# Side-chain preferences of a minibinder for a pyrroline-5-carboxylate reductase domain

A site built from loops and helices presents a mixed chemical problem: charged side chains, exposed backbone and hydrophobic patches lie close together, and a binder must complement each to repay the cost of displacing water. The target here, a pyrroline-5-carboxylate reductase catalytic N-terminal domain-containing protein, offered such a surface to a 92-residue helical minibinder. None of these binders was made or assayed; all structures and binding effects were computed.

Target sequence: MKITTIGRGTIGGTLARLWTSAGHEVTELGRAGGDASDADVVLLAVPNGAVPDALRAVTGLEGKVVLDATNRLGGDPAPDGYASVAEYVKATTGGPTAKAFNLNFGALFEQAATGERRPQNLWVGDDAARATVEQLTRDMGMEPVYGGPLDRAATQEAFAQMLITITQDGDQGLLFYRFAPPDQL

Starting binder sequence: SDKENRKKLRKQYKLLKKLKKLIGDERSDDAEDLKDIIEKKLKSDDDVTDDDVDNIYWNIAEVMLDDGLKNEKKGKKMLKKAKLIYDGKDKD

Each candidate was compared with the parent sequence, meaning the best design up to that point.

## Helix 2 and the body of helix 3

With Asp29Leu, the predicted affinity of the binder for the target fell. Binder Asp29, in helix 2, had rested against target Arg8 and Arg31, whereas the leucine variant could not be placed reliably on the target. A bulky hydrocarbon may have been a poor neighbour for these charged groups. The parent sequence was kept.

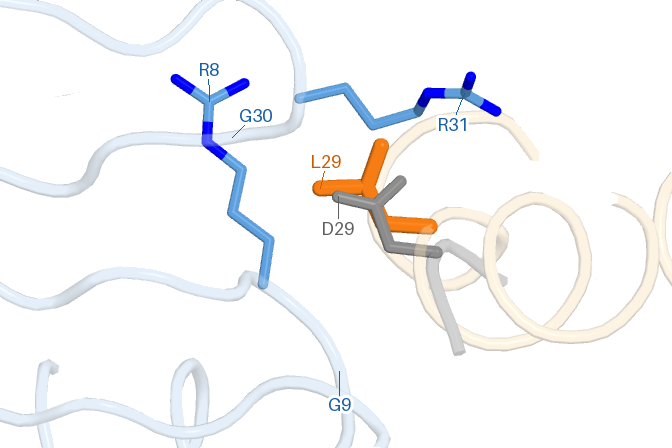
Asp29Leu beside target Arg8 and Arg31, with the old side chain in gray, the new one in orange and target residues in blue. Here and below, any dashes link polar atoms that lie close in one sampled model; the discussion ignores those that don't recur across predictions.

According to the prediction, the Asp33Asn/Asn55Leu candidate bound less well than the parent sequence. Binder Asp33 had formed a salt bridge with target Arg31, and Asn55, in helix 3, had hydrogen-bonded to the backbone of target Leu73. The candidate gave no dependable complex and was set aside. Removing the charge, the hydrogen-bonding amide or both could have been responsible.

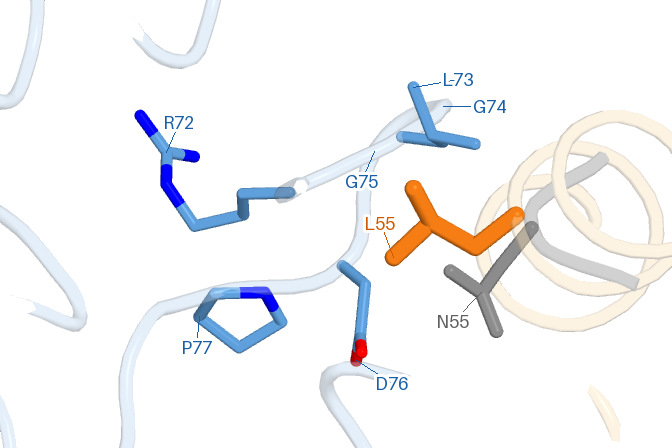
Asn55Leu, laid onto the parent's pose, near target Leu73, Gly74, Gly75 and Asp76.

Tyr57Ser was predicted to bring a loss of binding. Binder Tyr57 had only grazed target Gln168, so its contacts did little to explain why the serine variant had no well-defined placement. Serine favors helices only weakly and might have loosened helix 3. Tyrosine was retained.

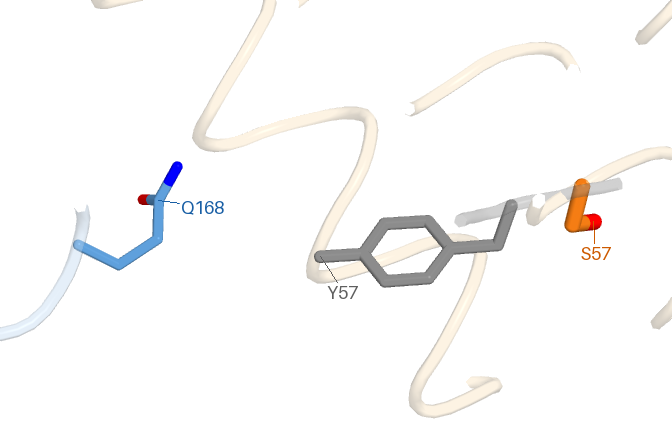
Tyr57Ser shown with target Gln168.

Glu62Ile/Gly68Val probably impaired binding, as modelled. Binder Glu62 had lain against target Leu73 and Ile164, while Gly68, in the loop after helix 3, had brushed target Ala107. No trustworthy arrangement emerged for the candidate, which was dropped. Both new side chains were β-branched and could have strained the local backbone, but their effects were not separable.

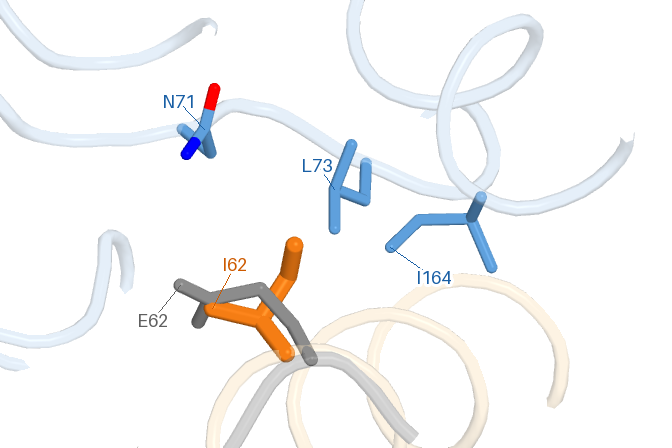
Glu62Ile among target Asn71, Leu73 and Ile164.

## Helix 3 and the loop that follows it

Engineering Lys70Glu into the binder made it a tighter predicted partner for the target. Binder Lys70 had donated a hydrogen bond to the backbone of target Thr167; the glutamate instead leaned on target Leu174. This exchange did not clearly explain the gain, although reversing a charge in a lysine-rich stretch of the binder might have steadied the loop. The candidate became the parent sequence.

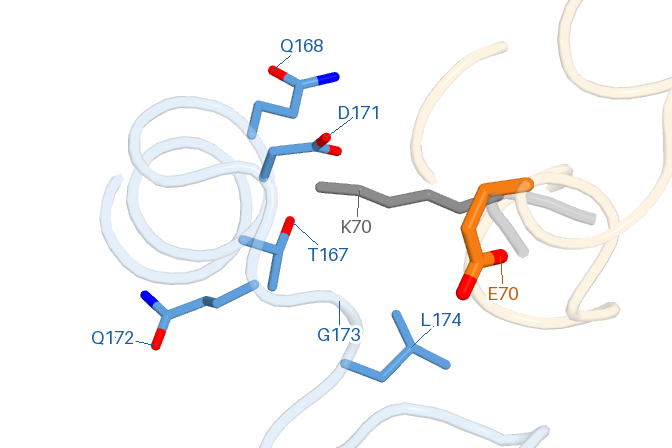
Lys70Glu near target Thr167, Gln168, Gln172 and Leu174.

For the Ala61Gln candidate, binding was expected to be stronger than that of the parent sequence. Binder Ala61 had scarcely reached target Gln168, whereas the longer glutamine settled against target Ile164, which in turn lost its contact with binder Glu62. The extra reach plausibly let position 61 engage this target helix, which bore both polar and nonpolar groups. Gln61 was carried forward.

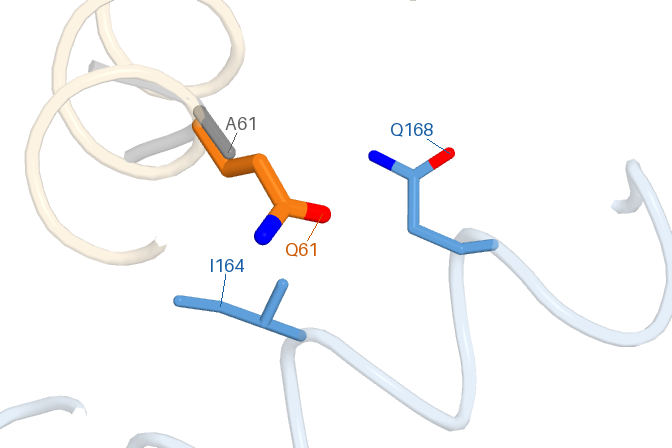
Ala61Gln opposite target Ile164 and Gln168.

With Trp58Ile, the computed affinity fell sharply. Binder Trp58 had spanned Leu73 and Gly74 in a target loop and Gln161 and Ile164 in a target helix. The isoleucine variant found no convincing position, presumably because a short, branched side chain could not cover both elements as the broad indole ring had. The tryptophan stayed.

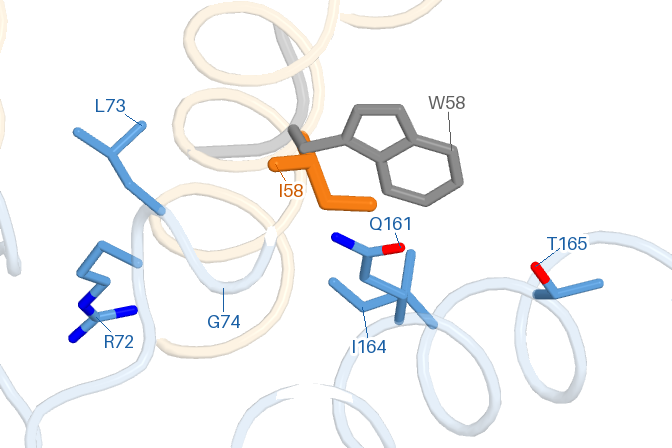
Trp58Ile among target Leu73, Gly74, Gln161 and Ile164.

The prediction had the Asp66Met candidate binding far worse than the parent sequence. Binder Asp66 had touched target Ile11 and hydrogen-bonded to the backbone of target Gly106, while its own backbone bonded to that of target Ala107. Methionine yielded no reliable complex and was rejected. The result suggested that so close an approach to the target's main chain called for a compact polar group.

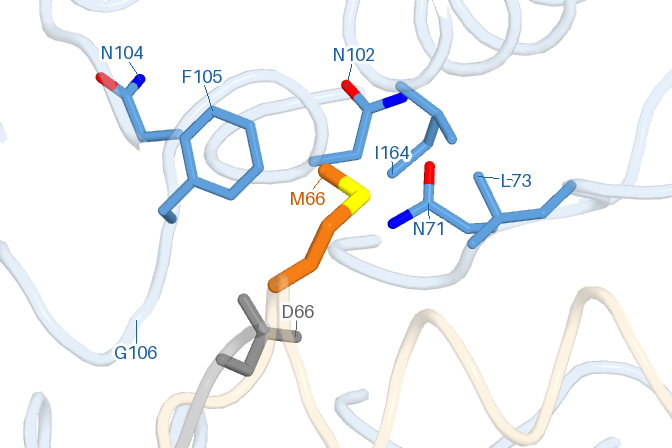
Asp66Met near target Asn104, Phe105 and Gly106.

Returning to lysine through Glu70Lys resulted in a modelled loss of binding. The binder gave up its contact from this position to target Leu174, and Lys70 hydrogen-bonded to target Gln168 and the backbone of target Thr167 and Gln172. Binder Gln61 also gained a hydrogen bond to target Gln168, and binder Leu65 a contact with target Thr167. The added contacts did not account for the loss, though exposed hydrogen bonds often gain little over those made with water. Both directions of the exchange favored Glu70, which was kept.

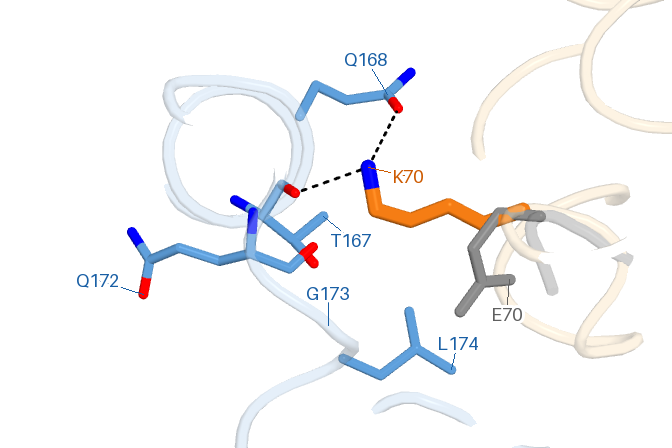
Glu70Lys alongside target Thr167, Gln168, Gln172 and Leu174.

Asn55Ser/Met78Ile probably improved binding, by the calculation. Binder Ser55 kept the asparagine's hydrogen bond and packing with target Asp76, but in this model lacked its bond to the backbone of target Leu73. Binder position 78, in helix 4, made no persistent target contact as either residue. Meanwhile, binder Gln61 traded its contact with target Ile164 for a hydrogen bond to target Gln168. A smaller polar group may have fitted the target loop better, or isoleucine may have acted through the binder's fold; neither could be credited alone. Both entered the parent sequence.

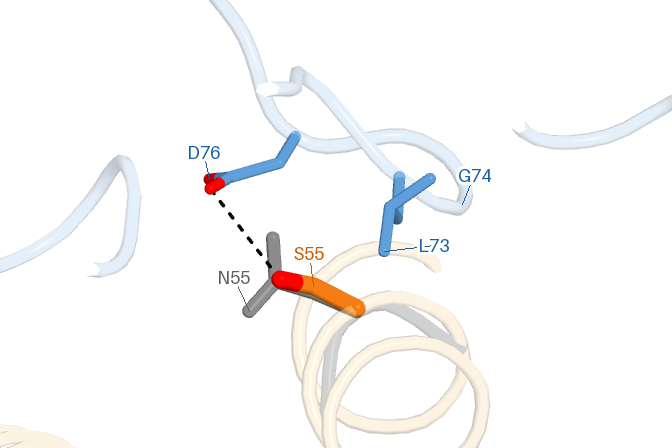
Asn55Ser beside target Leu73, Gly74 and Asp76.

## The charged face of helix 2 and its flanking contacts

Introducing Asp33Arg/Asp36Gln made the binder a much looser partner in the prediction. Both binder aspartates had formed salt bridges with target Arg31, and Asp33 had also lain against target Pro47 and Ala50. The candidate had no credible binding geometry and was discarded. Removing both carboxylates while adding a positive charge likely turned local attraction into repulsion.

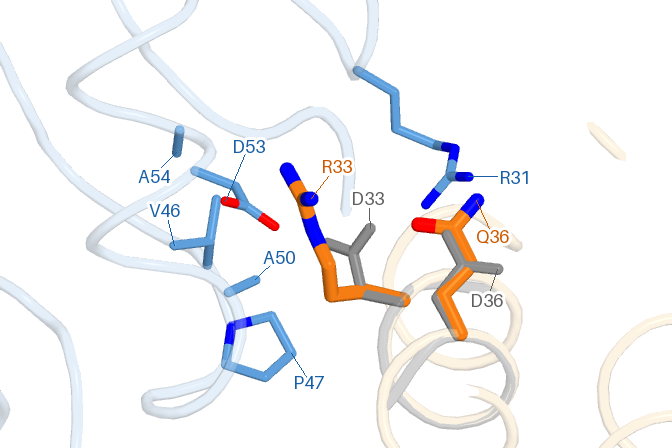
Asp33Arg/Asp36Gln, laid onto the parent's pose, with target Arg31, Pro47, Ala50 and Asp53.

For the Lys40Gly/Leu65Val candidate, the expected binding was weaker than that of the parent sequence. Glycine abolished the salt bridge from binder Lys40 to target Asp53. In helix 3, Val65 still met target Phe105 and Leu174 but fell short of target Ile164, which binder Glu62 now touched again. The missing ion pair, the reduced hydrophobic coverage or the lower helix propensity of the new residues could each have contributed. Neither substitution was adopted.

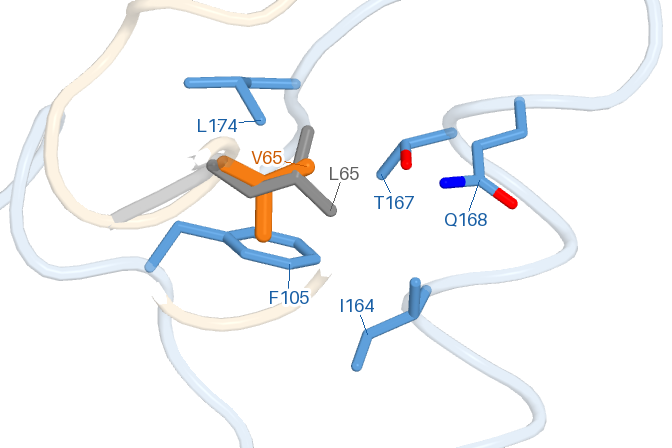
Leu65Val facing target Phe105, Ile164 and Leu174.

With Asp29Gly/Asp66Asn, the predicted affinity rose. Binder Gly29 replaced the aspartate's contacts with target Arg8 and Arg31 by a hydrogen bond between its own backbone and that of Arg8. Target Arg31 gained a salt bridge with binder Glu32 and lost the one with binder Asp33, and binder Glu62 regained target Ile164. Binder Asn66 preserved the aspartate's interactions and also nestled against target Gly106. Glycine may have allowed a closer approach than aspartate or leucine, while asparagine, unlike methionine, remained short and polar. The pair was carried forward, with the share of each unresolved.

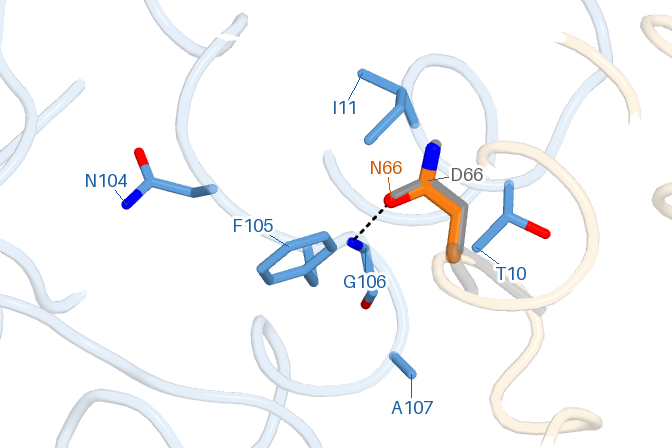
Asp66Asn among target Ile11, Gly106 and Ala107.

Gly29Asp/Lys35Met was computed to impair binding. Binder Asp29 again lay against target Arg8 and Arg31, without the backbone hydrogen bond, and binder position 35 had no lasting target contact before or after. The salt bridge from binder Asp33 to target Arg31 returned, but binder Arg27 and Glu70 lost touch with target Thr10 and Leu174, respectively. This fitted a preference for Gly29, although an indirect effect of Met35 could not be excluded. The parent sequence stood.

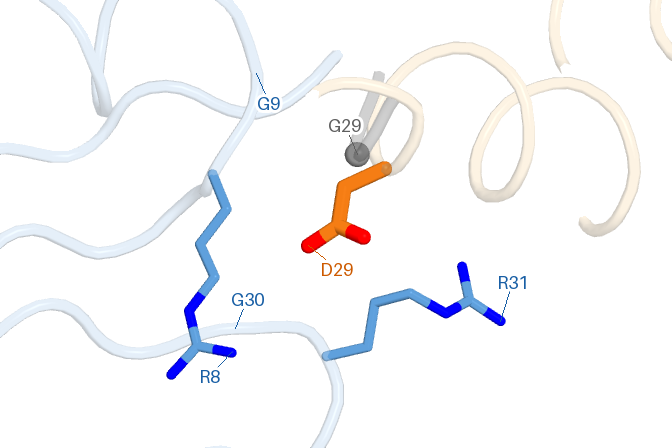
Gly29Asp next to target Arg8, Gly9 and Arg31.

The Arg27Gly/Ser55Asp candidate was predicted to suffer a large loss of binding. Binder Arg27, in the loop before helix 2, had rested on target Thr10, albeit near the like charge of target Arg17. In this parent, binder Ser55 had hydrogen-bonded to both target Asp76 and the backbone of target Leu73. The candidate could not be positioned with confidence and was not kept. Aspartate could not replace serine as a donor and may have repelled target Asp76, while glycine may have made the binder loop too mobile.

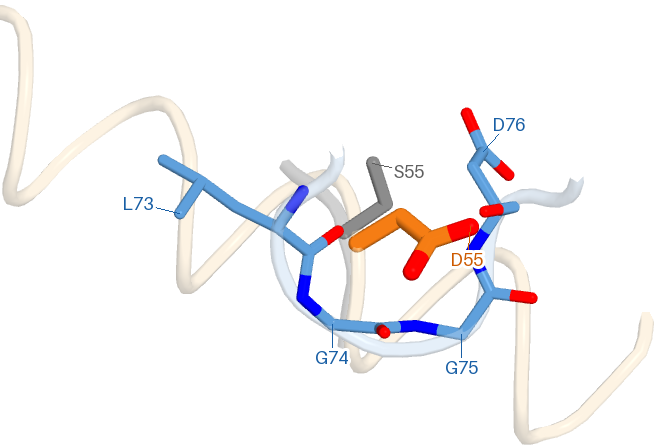
Ser55Asp, laid onto the parent's pose, by target Leu73, Gly74, Gly75 and Asp76.

## The interface as a whole

The best design carried Asp29Gly/Asn55Ser/Ala61Gln/Asp66Asn/Lys70Glu/Met78Ile. It was predicted to bind far better than the starting sequence, and its interface was modelled with confidence.

Final binder sequence: SDKENRKKLRKQYKLLKKLKKLIGDERSGDAEDLKDIIEKKLKSDDDVTDDDVDSIYWNIQEVMLNDGLENEKKGKKILKKAKLIYDGKDKD

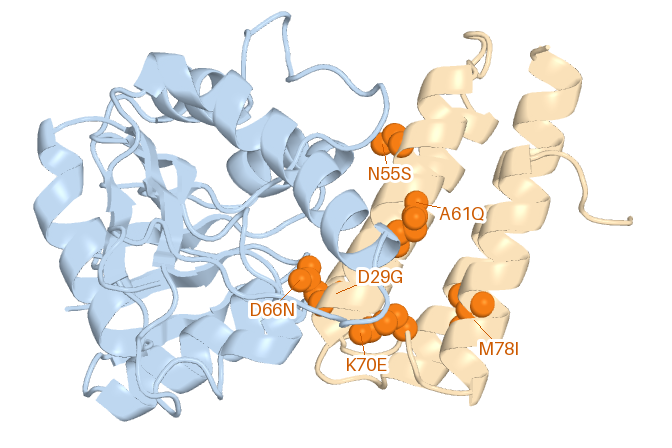
The final complex, with the target in pale blue, the binder in pale orange and the side chains that differ from the start as orange spheres.

The predictions favored a binder whose helix 3 covered the hydrophobic surface around target Leu73, Phe105 and Ile164, using a broad aromatic ring at position 58, supported by Glu62 and Leu65. Around this centre they preferred glutamine over alanine at binder position 61, tyrosine over serine at 57 and glutamate over lysine at 70. Short polar side chains suited the close approaches: aspartate or asparagine at 66 for the backbone of target Gly106, and a small neutral donor at 55 for target Asp76.

On helix 2, they favored glycine at 29 beside target Arg8, acidic residues at 32, 33 and 36 around target Arg31, and lysine at 40 opposite target Asp53. Many of these preferences rested on paired substitutions, and that at 32 on contacts alone. The changes most clearly to avoid, judging by the largest predicted losses, were isoleucine in place of binder Trp58, methionine at 66, and the pairs that stripped negative charge from around target Arg31 or placed it beside target Asp76 while removing binder Arg27.